Student: How does a nanobody grip a site where greasy methionine, leucine and phenylalanine side chains sit among charged arginines and exposed backbone? The target is a bacterial protein of the nuclear transport factor 2 family.

Target sequence: MRIQVTSVVEKYIDAVRRNDPKNLPIHPEVIGVFPMNTYQGAVAFIEATERFARIVKHIEIIRLVVDGEHCVALLNIDTTFGTIPFAEHIHVVDGQIVSVRGYYDPRPMLVGQT

Starting nanobody: EVQLVESGGGLVQPGGSLRLSCAASGYTESIDLNGWYRQAPGKGREFVAAISSGGKTAYADSVKGRFTISRDNSKNTVYLQMNSLRAEDTAVYYCAALSLGREPKRYWGQGTQVTVSS

The two are predicted to dock like this:
Amino acid sequence: MRIQVTSVVEKYIDAVRRNDPKNLPIHPEVIGVFPMNTYQGAVAFIEATERFARIVKHIEIIRLVVDGEHCVALLNIDTTFGTIPFAEHIHVVDGQIVSVRGYYDPRPMLVGQT
Amino acid sequence: EVQLVESGGGLVQPGGSLRLSCAASGYTESIDLNGWYRQAPGKGREFVAAISSGGKTAYADSVKGRFTISRDNSKNTVYLQMNSLRAEDTAVYYCAALSLGREPKRYWGQGTQVTVSS
């Protein structure tokens, strides 16, 4: 379980790096909850991931914290609009992503320097 | 070409209200985040408020409870309702937009002056 959850999460992060999320093991009824929007279903989730991945330059994994079927990934994401400290709560059931909750501040991407 | 035009600024007494508008034209892609920031003379830019495409809002602590951001998608217009204005709210207010589309880009307007003084 712990190894399977970690493997799925690392595949997810790598797919974002490559902007290639279509082959991720995503449950058809996945729910993605992010600061700017909520996405229901695999089609919407994949499209949202592609949209965000388009601006990603680099993802640094600070730490993966696993508890059963759940992982929290602590990341620094370098984007076209700046570096974003980012936490993701990813729930994996039977090798499939059933939910992702993203925690970050999108405001610096809007305004630039502060 | 994309243009954002702010209006509704002016001179107001402390405790007063103003409503800023940000009219947009020329978008070729959907907008992920709209917002307002402000700049007082001799100071850096300060975030004020934001509203996402999904309707989620955020406010600077200094304006929370007094300012309200909203959006009318049919008019491509974003509003900032400013109530209980204080002298420290005096600044040029800029609206901004972020698109994460095929050509990810930020947009901002020319600004509108808000002056709060007795």
């Amino acid at each position: 379980m712990r190894i399977q959850v970690t493997s799925v999460v690392e595949k997810y992060i790598d797919a974002v790096r490559r902007n290639d999320p279509k082959n991720l093991p995503i449950h058809p009824e996945v729910i993605g909850v992010f600061p700017m929007n909520t996405y229901q279903g695999a089609v919407a989730f994949i499209e949202a991931t592609e949209r965000f991945a388009r601006i990603v330059k680099h993802i640094e994994i600070i730490r993966l914290v696993v508890d059963g079927e759940h992982c929290v990934a602590l990341l620094n994401i370098d984007t076209t609009f700046g570096t974003i400290p980012f936490a993701e709560h990813i729930h994996v059931v039977d090798g499939q992503i059933v939910s992702v909750r993203g925690y970050y501040d999108p405001r610096p991407m809007l305004v630039g320097q502060t | 070409e994309v243009q954002l035009v702010e209006s509704g600024g002016g001179l107001v007494q402390p405790g007063g209200s103003l409503r800023l508008s940000c009219a947009a034209s020329g978008y070729t892609e959907s907008i992920d985040l709209n917002g307002w920031y402000r700049q007082a003379p001799g100071k850096g830019r300060e975030f004020v408020a934001a509203i996402s495409s999904g309707g989620k809002t955020a406010y600077a602590d200094s304006v929370k409870g007094r300012f309200t951001i909203s959006r009318d998608n049919s008019k491509n217009t974003v509003y900032l309702q400013m109530n209980s204005l204080r002298a420290e709210d005096t600044a040029v207010y800029y609206c901004a937009a972020l698109s994460l589309g095929r050509e990810p880009k930020r947009y901002w307007g020319q600004g509108t002056q808000v002056t709060v003084s007795s």

Tutor: It has to cover the greasy surface without stranding polar groups away from water or a partner. All structures and effects on binding here come from computer prediction, not from experiment. Numbering is sequential along each chain, with no antibody scheme. Mutations are always in the binder, and each step is compared with the baseline, the best design so far.

Student: What does S52L+L98I do? In CDR2, S52 lies against target M36 and hydrogen-bonds to its backbone. In CDR3, L98 rests on target F81 and M109.

Tutor: It comes out far behind in the prediction, with no reliable binding pose. Leucine lacks serine's hydroxyl and isoleucine branches closer to the backbone, so either could spoil the fit.

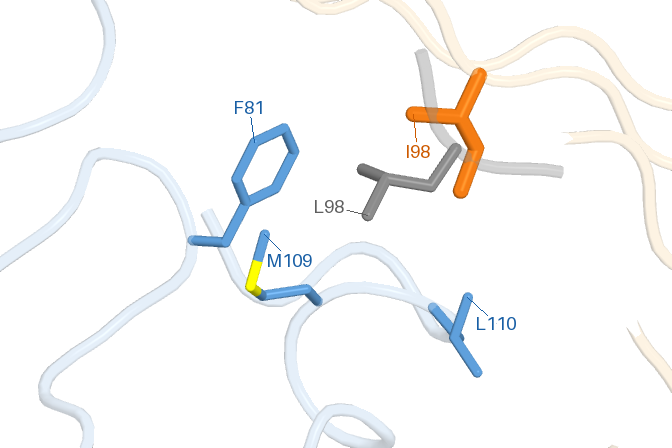
L98I near target F81, M109 and L110, with the old side chain gray, the new one orange and target residues blue. The close-ups each come from a single predicted structure, whose polar contacts are dashed; the text goes by what most predictions agree on, which may be fewer bonds.

Student: And S52W+P104Q? That changes the same serine, plus a CDR3 proline touching target I55 and F81.

Tutor: The predicted loss is large, and again the complex is too uncertain to read. Tryptophan may be too bulky, or the loop may miss proline's rigidity.

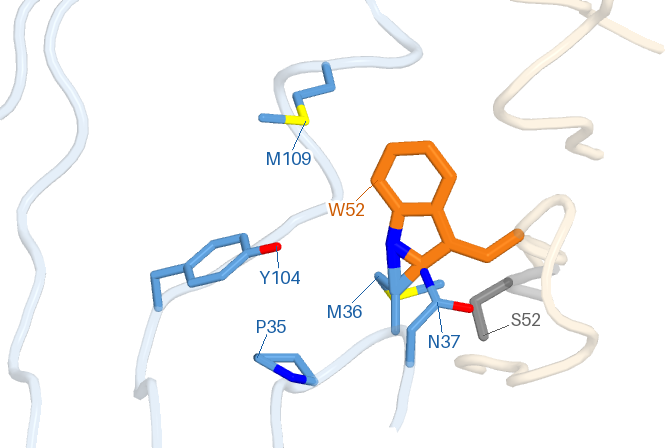
S52W beside target P35, M36 and N37.

Student: How about S52H+L98V, again at the contacts with target M36, F81 and M109?

Tutor: It comes out behind in the prediction. V98 keeps leucine's partners. H52 touches target M36 and bonds to N37, but the bonds from binder positions 52 and 54 to the M36 backbone vanish, as does binder S53's bond to N37. That suggests the ring unsettles CDR2.

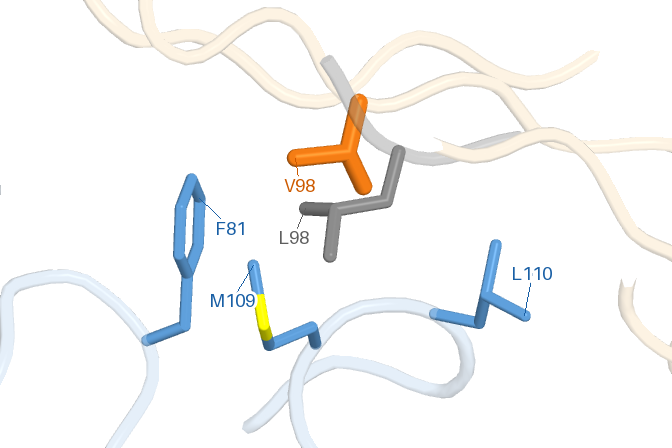
L98V with target F81, M109 and L110.

Student: L98Y+L100F makes two CDR3 leucines aromatic. Both touch target F81, and L100 also meets I55 and bonds through its backbone to R54.

Tutor: That brings a large predicted loss and no trustworthy pose. The rings may crowd a surface that the leucines already cover.

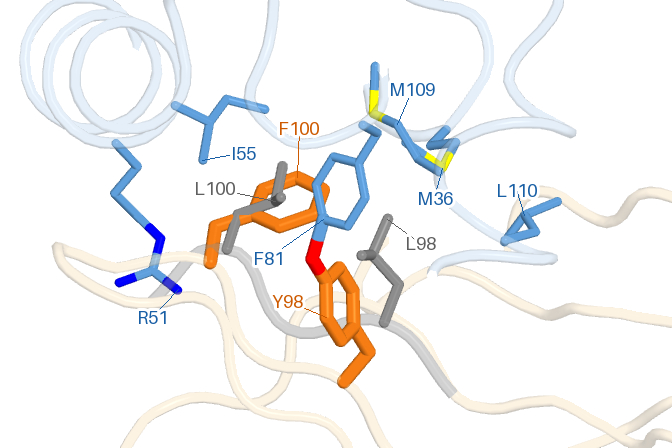
L98Y+L100F near target R51, I55, F81 and M109.

Student: What about G54Q+K56R in CDR2? G54 makes a backbone bond with target M36, while K56 bonds to the F34 backbone and leans on N37.

Tutor: The pair comes out ahead in the prediction and becomes the baseline. Q54 bonds to target N37 and the T38 backbone. R56 bonds to T38 and the F34 and P35 backbones, and lies along M36 and N37. Long polar side chains seem to suit this exposed edge, though the credit can't be divided.

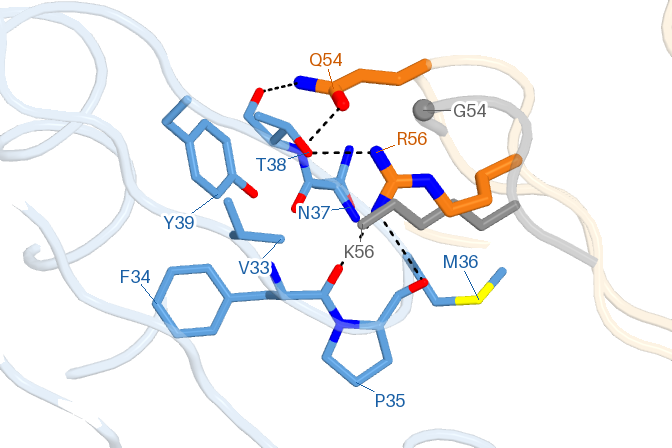
G54Q+K56R along target F34 to Y39.

Student: G55S+S99D changes a CDR2 and a CDR3 residue, neither in steady contact with the target. What happens?

Tutor: There is a predicted gain, and both are carried forward. S55 still has no steady contact and D99 only grazes target R51. However, binder E29 now forms a salt bridge with R51, while binder S30's bond to it goes. Extra negative charge near that arginine may help, but the contacts explain this only partly.

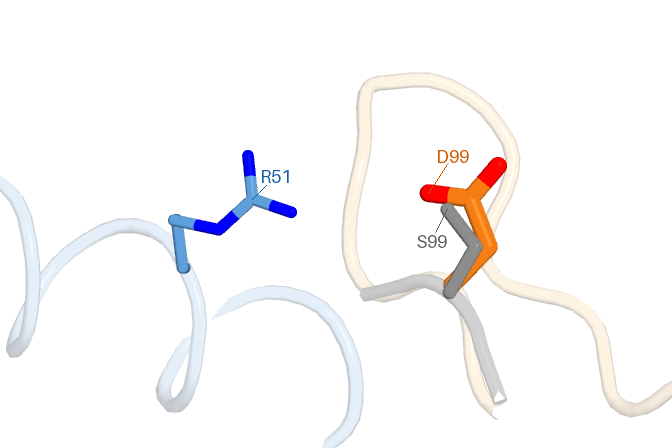
S99D near target R51.

Student: And S52N+R56Y? S52 holds the target M36 backbone, and R56 spans target F34, M36, N37 and T38.

Tutor: This falls far behind in the prediction. N52 bonds to the target P35 backbone instead, and Y56 makes no steady contact. CDR2 probably loses much of its hold on this edge.

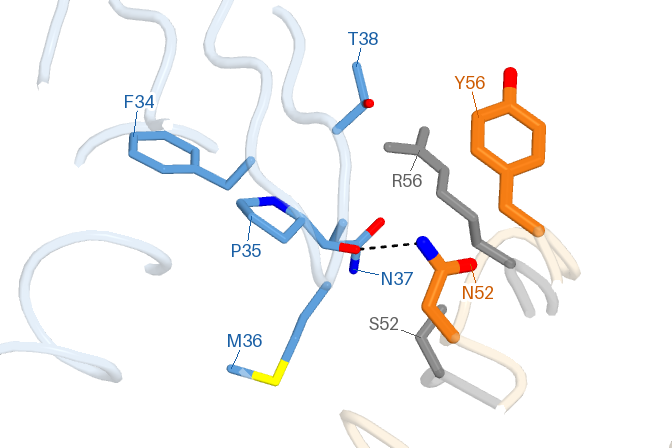
S52N+R56Y with target F34 to T38.

Student: What of S53D+A58L, also in CDR2? S53 bonds to target N37, and A58 touches M36.

Tutor: It gives a predicted gain and is the new baseline. D53 keeps the bond, while L58 extends from target M36 to P106 and R107. Leucine plausibly fills space that alanine leaves open, although the aspartate may contribute too.

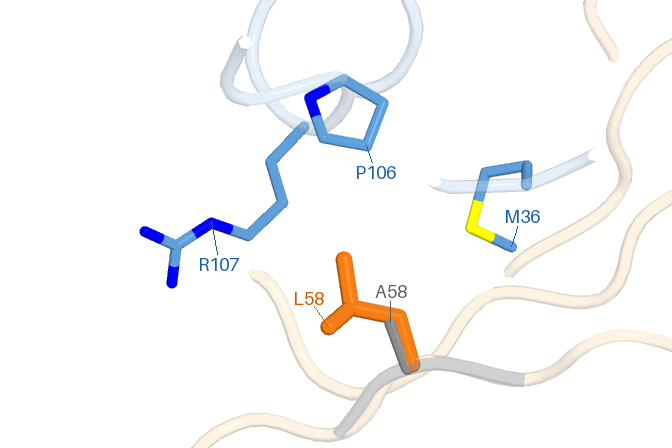
A58L with target M36, P106 and R107.

Student: How does T57S+L100D fare? T57 just brushes target M36. L100 now rests on target R51 and I55, with its backbone bonded to R54.

Tutor: The result is a large predicted loss. S57 behaves much like threonine. D100 gains a salt bridge with target R51 but leaves I55, and binder P104 loses target F81. The charge pair apparently can't repay the lost hydrophobic cover.

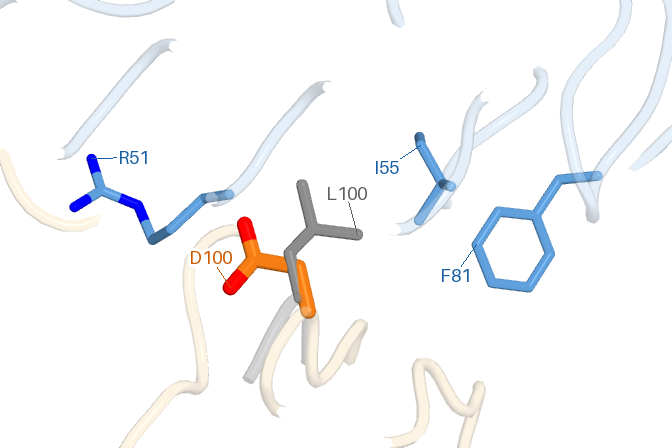
L100D with target R51, I55 and F81.

Student: G35R+A96D introduces opposite charges. G35 in CDR1 hardly reaches target L110, and A96 in CDR3 sits against it.

Tutor: The design comes out far behind in the prediction. R35 bonds to the target P106 and P108 backbones, but D96 has no steady contact. Binder L33 loses target L110, and framework Y37 and F47 lose V111. Charges probably fit poorly beside these greasy residues.

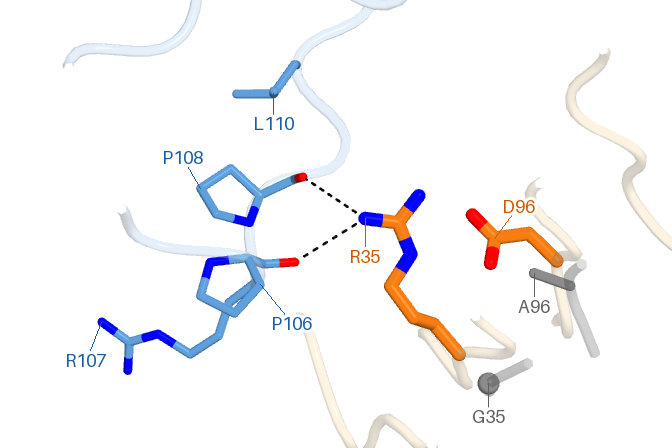
G35R+A96D near target P106, R107, P108 and L110.

Student: What about L33Q+R106S? L33 in CDR1 touches target M36 and L110. R106 in CDR3 lies across target F81 and L110 and bonds to the P108 and M109 backbones.

Tutor: A large predicted loss follows. Q33 keeps only target L110, and S106 merely skims F81. Serine seems too short to replace arginine, whose stem supplies packing and whose tip supplies hydrogen bonds, though the glutamine may also hurt.

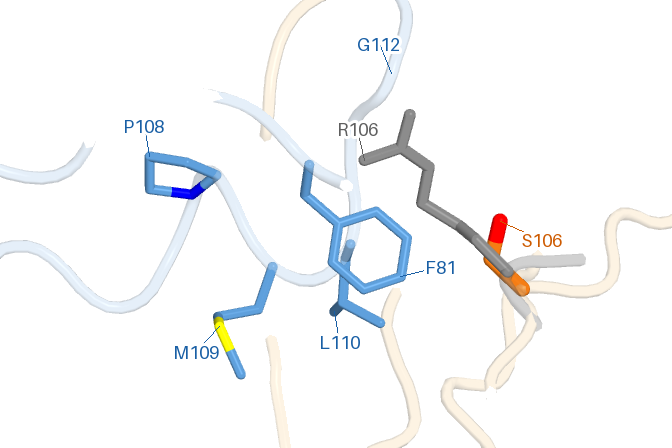
R106S with target F81, P108, M109 and L110.

Student: And L33R+R106T, at those same two positions flanking target L110?

Tutor: It too lands far behind in the prediction. R33 keeps target M36 and L110 and adds a bond to the P106 backbone, but T106 makes only glancing contacts, and binder D32 loses its salt bridge with target R51. A short residue at 106 is the common suspect.

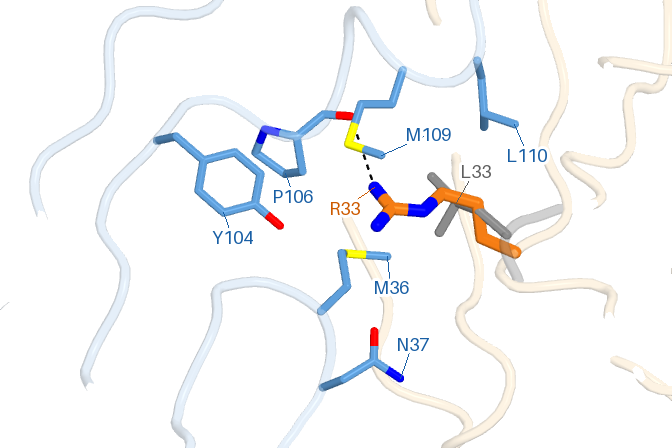
L33R with target M36, P106 and L110.

Student: What does R56Y+L98F do? R56 runs along the target's F34 to T38 edge, and L98 sits on F81 and M109.

Tutor: The predicted loss is large. This time Y56 keeps target M36, N37 and T38, losing the F34 bond. F98 leaves target F81 and M109 for L110, which binder A96 no longer touches. The ring at 98 may displace its neighbors, but it isn't tested alone.

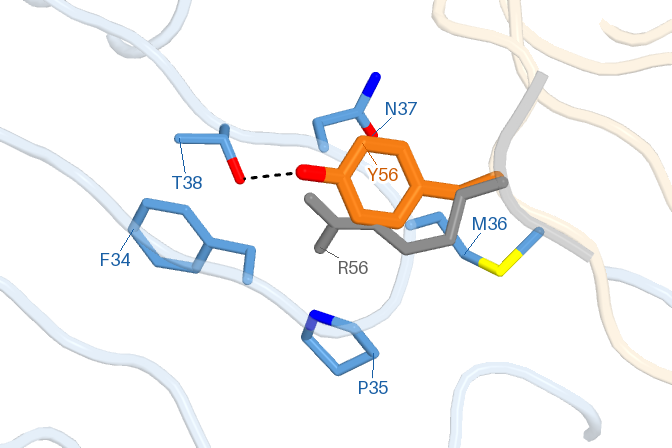
R56Y with target F34 to T38.

Student: S52Y+Q54Y puts tyrosines where serine bonds to the target M36 backbone and glutamine bonds to N37 and T38. How does that go?

Tutor: It comes out far behind in the prediction. Y52 touches target P35, M36 and P106 without the backbone bond, and Y54 finds no steady partner. Added bulk seems a poor trade for well-placed hydrogen bonds here.

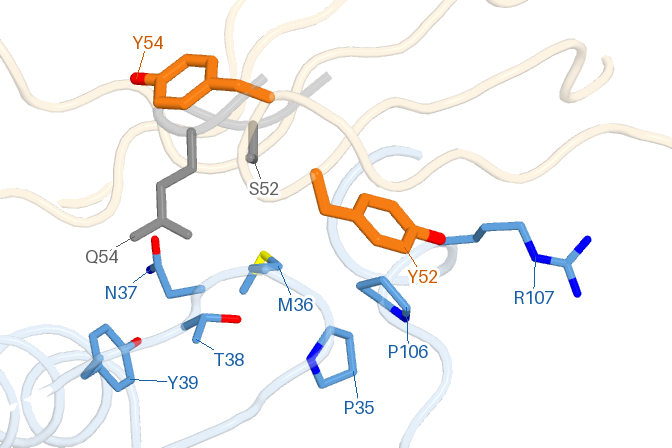
S52Y+Q54Y near target P35 to Y39, P106 and R107.

Student: And I51V+R56I? I51 in CDR2 only grazes target M36, whereas R56 touches M36 and N37 and bonds to F34 and T38.

Tutor: It comes out about level in the prediction, so the baseline stays. V51 still grazes M36, and I56 keeps the packing without the bonds. Arginine's hydrogen bonds therefore look dispensable, perhaps because covering target M36 and N37 is enough.

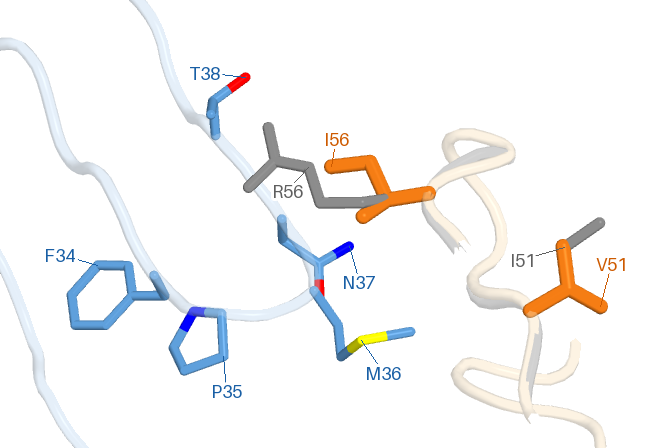
I51V+R56I with target F34 to T38.

Student: Q54G+G101Y restores the glycine where glutamine engages target N37 and T38, and enlarges a CDR3 glycine that brushes target R51 and R54. What results?

Tutor: A predicted loss. G54 has only a backbone bond to target N37. Y101 leans on target R51 and bonds through its backbone to R54, but binder R106 and W108 lose bonds to the target M109 and L110 backbones. Either the missing glutamine or a shifted CDR3 could be responsible.

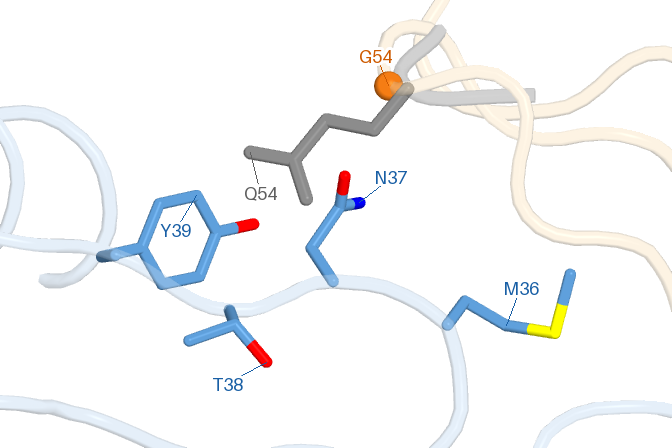
Q54G with target M36 to Y39.

Student: What about K105R+R106D in CDR3? K105 scarcely touches target F81, while R106 covers F81 and L110 and bonds to the nearby backbone.

Tutor: That drops far behind in the prediction. R105 makes no steady contact, and D106 only grazes target F81 and L110. Aspartate cannot donate arginine's hydrogen bonds, and an arginine one position over apparently doesn't substitute.

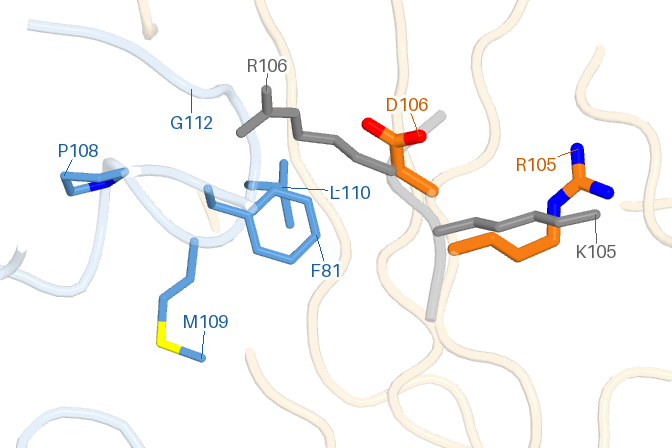
K105R+R106D near target F81, P108, M109 and L110.

Student: And A50S+S52E? A50 in CDR2 lightly touches target M36 and L110, and S52 has its bond to the M36 backbone.

Tutor: This is a large predicted loss. S50 just brushes target R107. E52 touches M36 without the bond, and binder D53 loses its bond to target N37. A longer, charged side chain probably pushes CDR2 out of place.

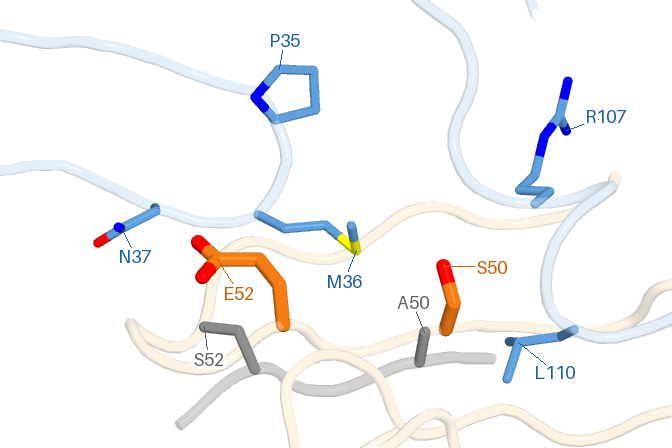
A50S+S52E with target P35, M36, N37, R107 and L110.

Student: Which design is best overall?

Tutor: The one carrying S53D+G54Q+G55S+K56R+A58L+S99D. It comes out far ahead of the start in the prediction, with a confidently modelled interface.

Its sequence: EVQLVESGGGLVQPGGSLRLSCAASGYTESIDLNGWYRQAPGKGREFVAAISDQSRTLYADSVKGRFTISRDNSKNTVYLQMNSLRAEDTAVYYCAALDLGREPKRYWGQGTQVTVSS

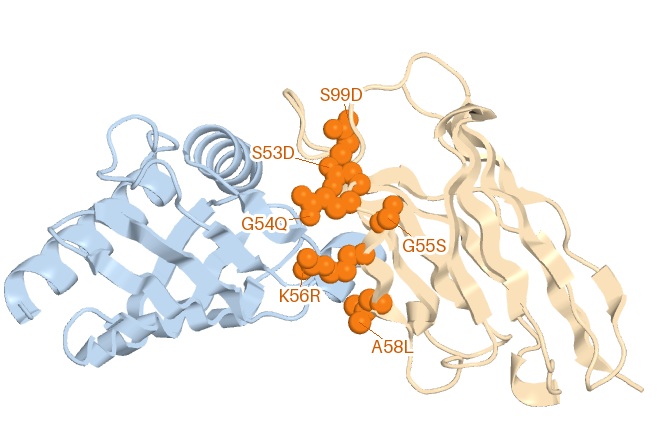
The final complex, with the target pale blue, the binder pale orange and side chains that differ from the start as orange spheres.

Student: So what does this target want from a binder?

Tutor: The predictions favor hydrophobic cover with a polar rim. Binder L33, L58, A96, L98, L100 and P104 cover the patch around target M36, I55, F81, M109 and L110, while framework Y37, F47 and W108 meet target V111. Binder position 106 appears to need arginine's length and hydrogen bonds.

At the rim, they favor a small serine at binder position 52 for the target M36 backbone, polar residues at 53 and 54 for N37 and T38, and an acid such as binder D32 facing target R51. Position 56 can apparently be arginine or isoleucine, each lying against target M36 and N37.

Mutations come in pairs throughout, so single-residue blame remains an inference. Still, the predictions argue against larger residues at 52, rings at 98, short side chains at 106, and charges at 35, 96 or 100, even where they offer a new hydrogen bond or salt bridge.